Side-chain swaps in a minibinder against a peptide ABC transporter ATP-binding protein

The target is a peptide ABC transporter ATP-binding protein from Eubacteriales.

Target sequence: MSAMIKIENVSKVYGKGKKNQVQALKSIDLELEQGHNYAIIGKSGSGKSTLMNMIGLLDLPTEGKIFFKGSDISHYNAGQQAKYRNMEVVFVYQDFRLIDELTAKENILLPRLIAKKKIDMEYYHSLISMLGLEEREKHLPTELSGGQKQRVAIARALINDPDLILADEPTGNVDQETAGEIMDIFVQMHQLKKTVVIVTHDMDVAMKCENVIKLSDGMICES

Starting binder sequence: MKKALKELFEFLGLSKESIKLLKKYLKIYGGEDESDLLGVLALFPENNSEKIKENKEEFKKLLKEAKEEYGENESFDEIEEKIK

All structures and binding effects described here are computed, and none has been measured.

1. The first trial makes the swaps L14I, L21F and K27R. Binder L14 grazes target E101, L21 rests on target R97 and I99, and K27 touches target L58 and hydrogen-bonds to L58 and R85. By the model's reckoning, the variant binds more weakly than the starting design. F21 loses R97, and R27 keeps the lysine's contacts but brings its positive charge near R85, which may cause repulsion.

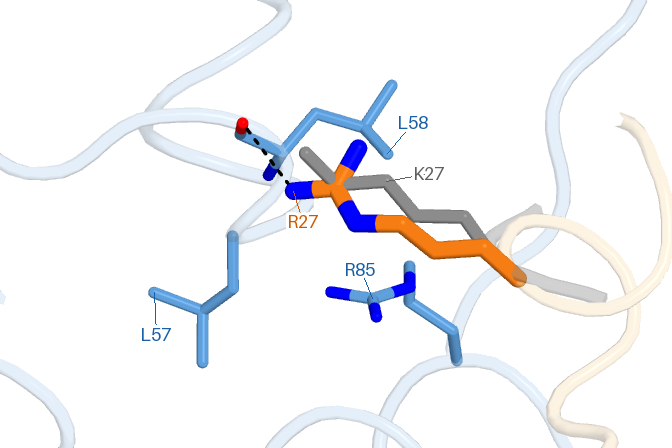
K27R beside target L57, L58 and R85, with the old side chain gray, the new one orange and target residues blue. Throughout, dashed lines are the polar contacts of just the one model drawn; the discussion ignores those that don't recur across predictions.

2. The starting design next receives S15V, S18P and E32P. Both serines hydrogen-bond to target E101, while binder E32 brushes target A82. The predicted effect on binding is strongly unfavorable. The model cannot place this variant with confidence, so any explanation is tentative: two hydroxyls are gone, and P18 may disturb the binder's second helix.

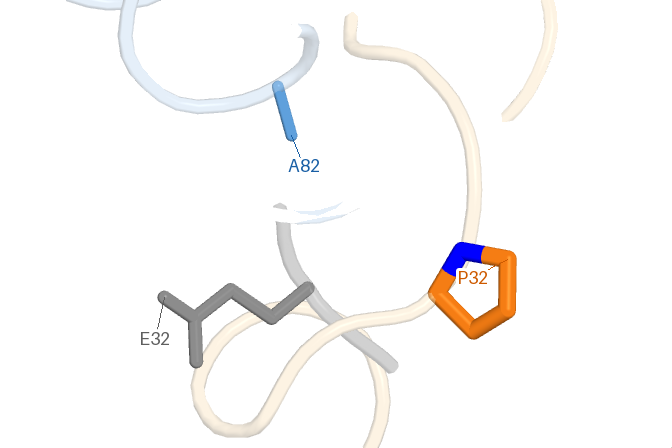
E32P beside target A82.

3. This trial combines Y25F, V40M and F44M. Binder Y25 lies against target I99, L110 and I114 and hydrogen-bonds to R156 and the R97 backbone; V40 touches target L110, and F44 target L102. With these swaps, predicted affinity slips. F25 retains a bulky ring without the hydrogen bonds, and M40 reaches L102 as M44 leaves it. Either change could contribute.

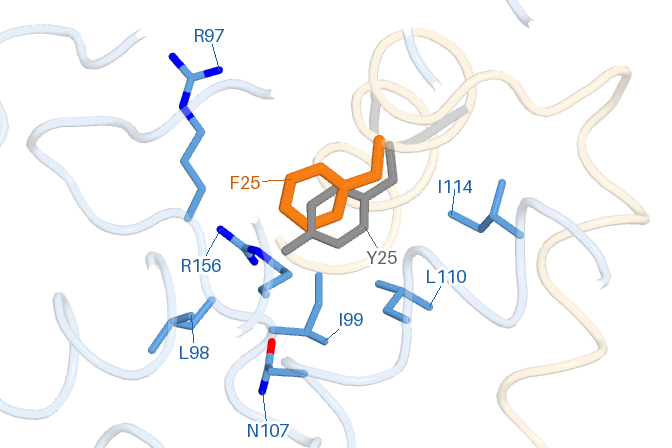
Y25F among target R97, I99, L110, I114 and R156.

4. The swaps Y25E, K27Q and L43V alter the same tyrosine, the lysine beside target L58, and a leucine resting on target L102, E106 and L113. Predicted binding seems level with that of the starting design, which stays in place. E25 only skims R97, Q27 keeps just the backbone bond to R85, and V43 loses L102. The contacts do not explain this tolerance, although it suggests that Y25 is dispensable.

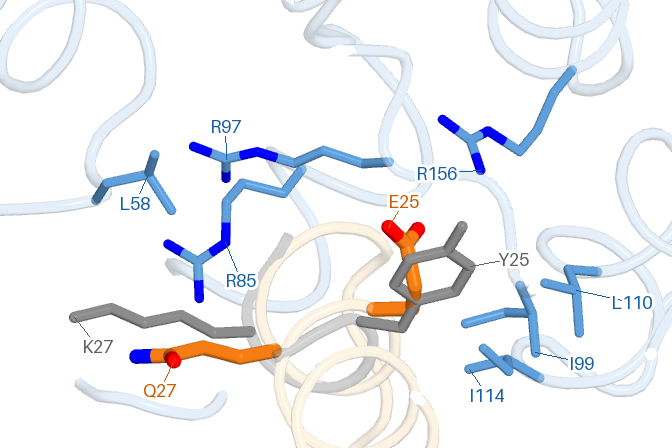
Y25E and K27Q near target L58, R85, R97, I99 and R156.

5. Y25L, E32Q and F44L replace the tyrosine bonded to target R97 and R156, the glutamate near target A82 and the phenylalanine on target L102. The model rates this variant a stronger binder, and it becomes the best design so far. L25 packs against I99 alone, Q32 hydrogen-bonds to the backbone of target G79, and L44 lightly touches L102. The new bond may help, or leucine may fit more easily than a ring at 25, but neither is tested alone.

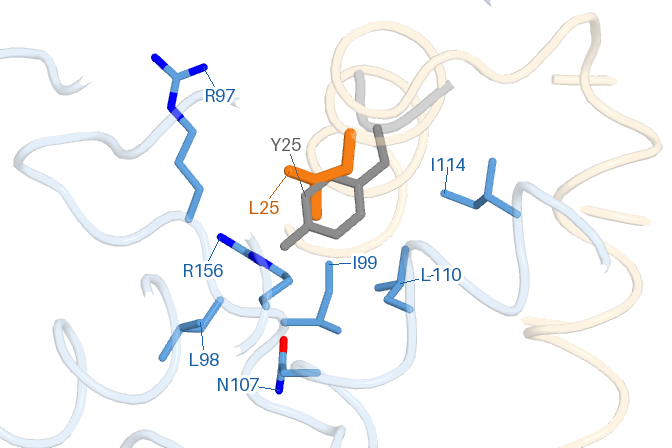
Y25L among target R97, I99, L110, I114 and R156.

6. The next swaps are Y29F, G39P and L43Y. Binder Y29 sits against target P111, I114 and R156, bonding to R156 and, through its backbone, to N86. G39 grazes target L113, and L43 touches target E106 and L113. The computed effect is favorable, and all three swaps are carried forward. F29 gives up the R156 hydrogen bond but keeps its packing, P39 settles on L113, and Y43 extends to target L109 and I119. Broader coverage of this nonpolar patch probably helps, even though binder Q32 loses its bond to G79.

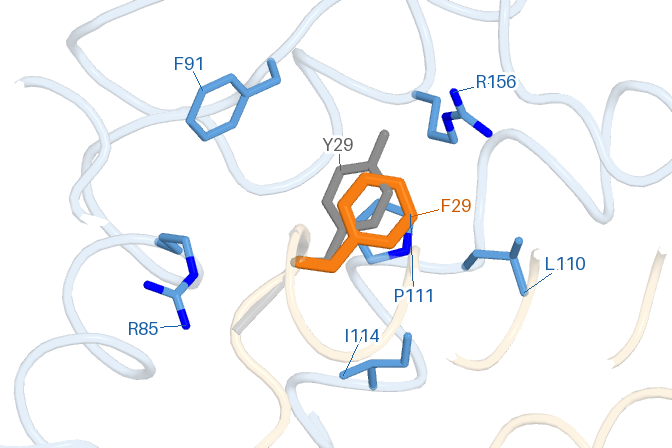
Y29F among target L110, P111, I114 and R156.

7. This trial introduces K27V, L44H and K84R. Binder K27 contacts target L58 and R85, L44 now rests on target L102 and E106, and K84 has no lasting partner. Predicted affinity falls sharply below that of the best design so far. No reliable bound arrangement emerges, leaving the cause unclear, though valine's poor helix propensity makes position 27 a candidate.

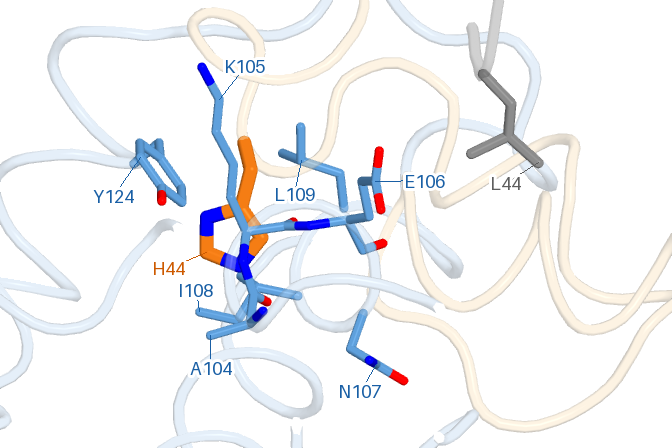
L44H, overlaid on the earlier design's pose, near target K105, E106 and L109.

8. F29M, D36L and Y43E replace the ring on target P111, I114 and R156, an aspartate salt-bridged to target K116, and the tyrosine spanning target E106, L109, L113 and I119. Modelled binding strength seems far lower than for the best design so far. M29 loses I114 and R156, L36 touches K116 without pairing its charge, and E43 trades all its packing for a like charge near E106. Each loss is plausibly costly.

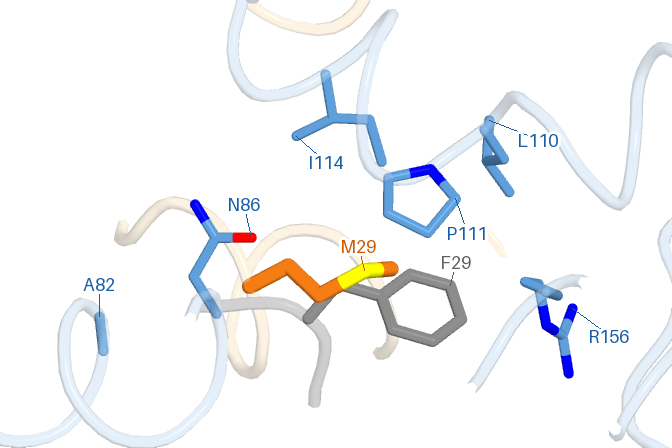
F29M among target N86, P111, I114 and R156.

9. Here the swaps are K24E, L44H and P45M. Only binder L44 has steady partners, target L102 and E106. By the model's reckoning, this variant binds more strongly, and it becomes the best design so far. H44 keeps both contacts and adds a hydrogen bond to E106, suiting a site that is part greasy and part acidic. E24 and M45 make no steady contact, although removing a proline may steady the third helix. L44H alone is therefore unlikely to explain trial 7.

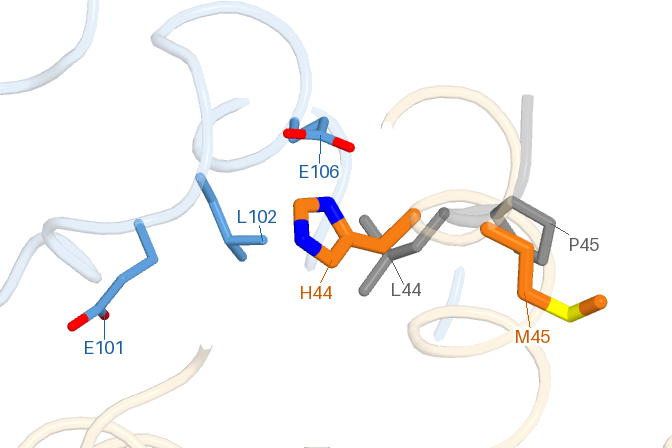
L44H and P45M near target E101, L102 and E106.

10. The trial of G13D, L37F and Y43N changes a glycine grazing target E101, a leucine on target I114, and the tyrosine across target E106, L109, L113 and I119. The predicted effect is unfavorable relative to the best design so far. D13 remains peripheral, F37 loses I114, and N43 retains only L113. Reduced nonpolar packing along the binder's third helix is the likely cost.

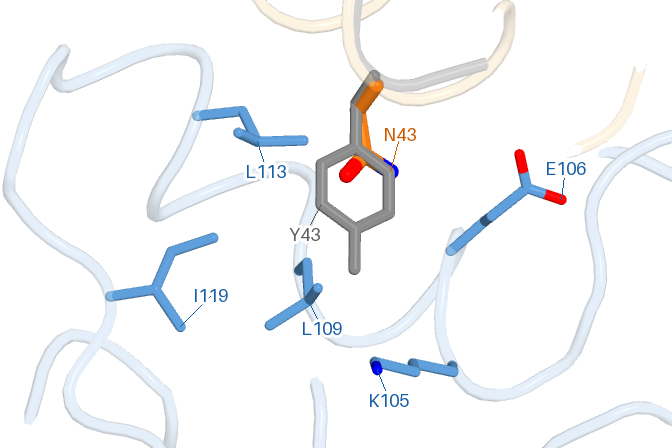
Y43N beside target E106, L109, L113 and I119.

11. L22F, F29H and G30K all lie in or just after the second helix. Binder L22 touches target I99 and L110, F29 now covers target V90, P111, I114 and R156, and G30 skims target A82, R85, N86 and I114. With these swaps, computed affinity drops steeply. F22 gains target L102 and K30 makes only glancing contacts, while H29 loses V90, I114 and R156. A smaller, polar ring probably fills this largely hydrophobic site poorly.

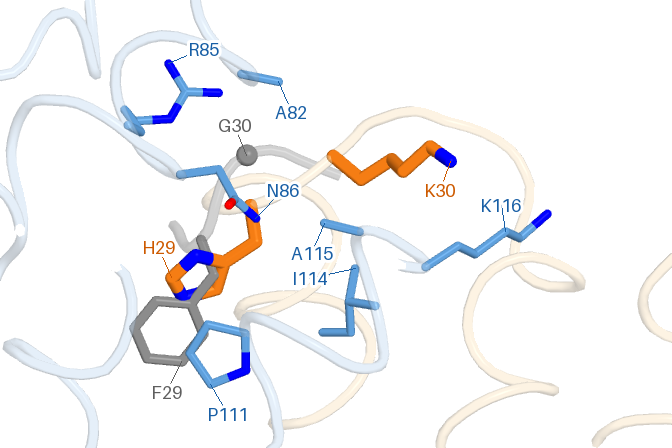
F29H and G30K near target N86, P111, I114 and A115.

12. The swaps L21Y, L22T and I28V alter three aliphatic residues: L21 on target R97 and I99, L22 on target I99 and L110, and I28 on target F91 and Y93. Predicted binding seems much weaker than for the best design so far. Y21 bonds to the R97 backbone but leaves I99, T22 loses L110, and V28 loses Y93. One hydrogen bond apparently cannot repay the lost packing.

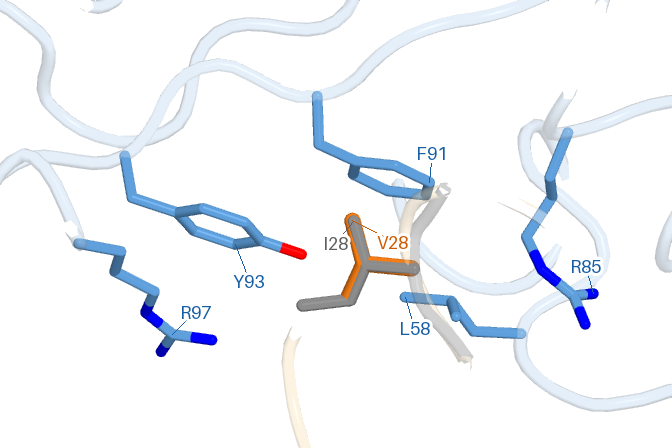
I28V beside target F91 and Y93.

13. L37Y, V40Y and Y43E act on the third helix, where L37 meets target I114, V40 meets target L110 and L113, and Y43 spans target E106, L109, L113 and I119. The model rates the variant far weaker than the best design so far. Y37 adds L110 and Y40 bonds to the E106 backbone, but E43 has no steady partner. As in trial 8, glutamate seems ill-suited here, although crowding by the new rings may also matter.

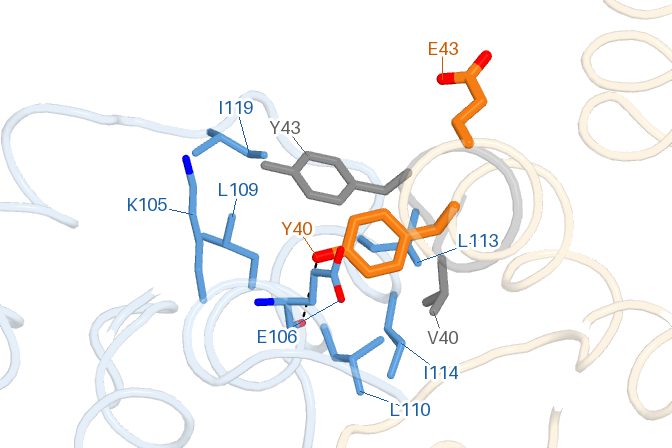
V40Y and Y43E among target E106, L109, L110, L113 and I119.

14. This trial makes L21T, I28W and F29Y, at residues resting respectively on target R97 and I99, on F91 and Y93, and on V90, P111, I114 and R156. The expected effect on binding is unfavorable. T21 keeps its partners, Y29 restores the R156 hydrogen bond, and binder E24 pairs with R97. W28 shifts from F91 toward target L58 and R97, which may outweigh those polar gains.

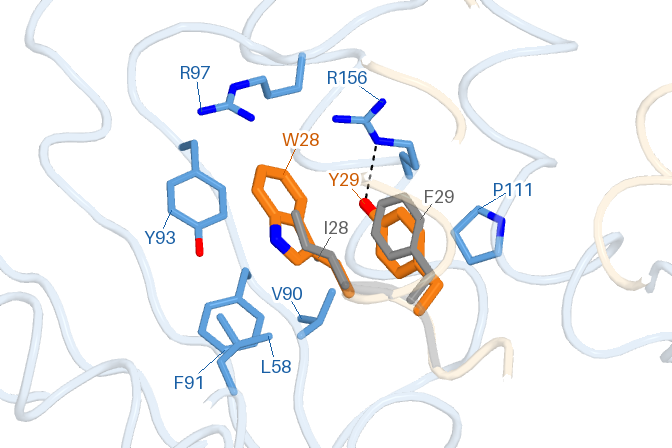
F29Y and I28W among target F91, Y93, R97, P111 and R156.

15. L21F, K27P and F29Y change the leucine on target R97 and I99, the lysine on target L58 and R85, and the ring on target V90, P111, I114 and R156. With these swaps, predicted affinity slips below that of the best design so far. F21 retains only faint contacts, P27 loses L58 and may strain the helix, and Y29 bonds to R156 but loses V90. Again the extra bond seems insufficient to offset poorer packing.

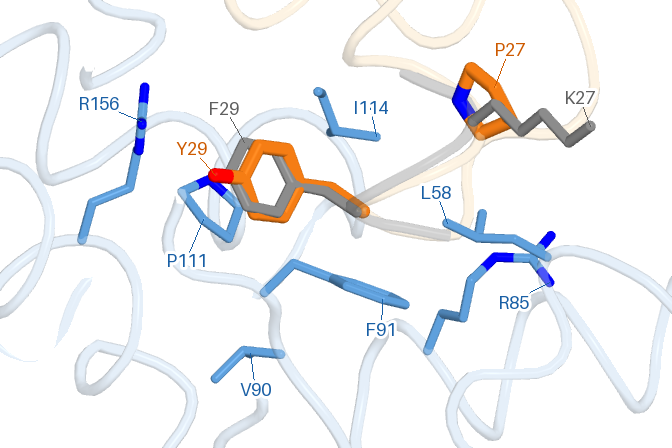
F29Y and K27P among target L58, R85, V90 and R156.

The best design overall comes from trial 9 and is predicted to bind far better than the start, with a confidently modelled interface. It carries K24E, Y25L, Y29F, E32Q, G39P, L43Y, F44H and P45M.

Final binder sequence: MKKALKELFEFLGLSKESIKLLKELLKIFGGQDESDLLPVLAYHMENNSEKIKENKEEFKKLLKEAKEEYGENESFDEIEEKIK

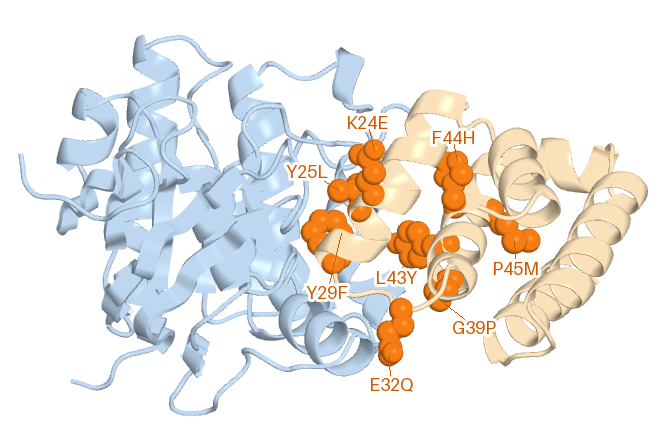
The final complex, with the target pale blue, the binder pale orange and side chains that differ from the start as orange spheres.

Although no swap is tested alone, the predictions favor a nonpolar face spread over two binder helices. On the second helix, they favor leucines at 21, 22 and 25 around target I99, isoleucine at 28 against target F91 and Y93, and phenylalanine at 29 against target V90, P111, I114 and R156. On the third, they favor compact L37, P39 and V40 over target L110, L113 and I114, with a large aromatic at 43 reaching target L109 and I119. The favored polar contacts are binder S15 and S18 with target E101, the K27 backbone with target R85, D36 with target K116, and H44 and N47 with target E106.

The predictions argue against an acid or a small polar residue at 43, methionine or histidine at 29, aromatic rings at 21, resizing I28, and prolines within the second helix. In general, they disfavor giving up hydrophobic packing to gain a hydrogen bond.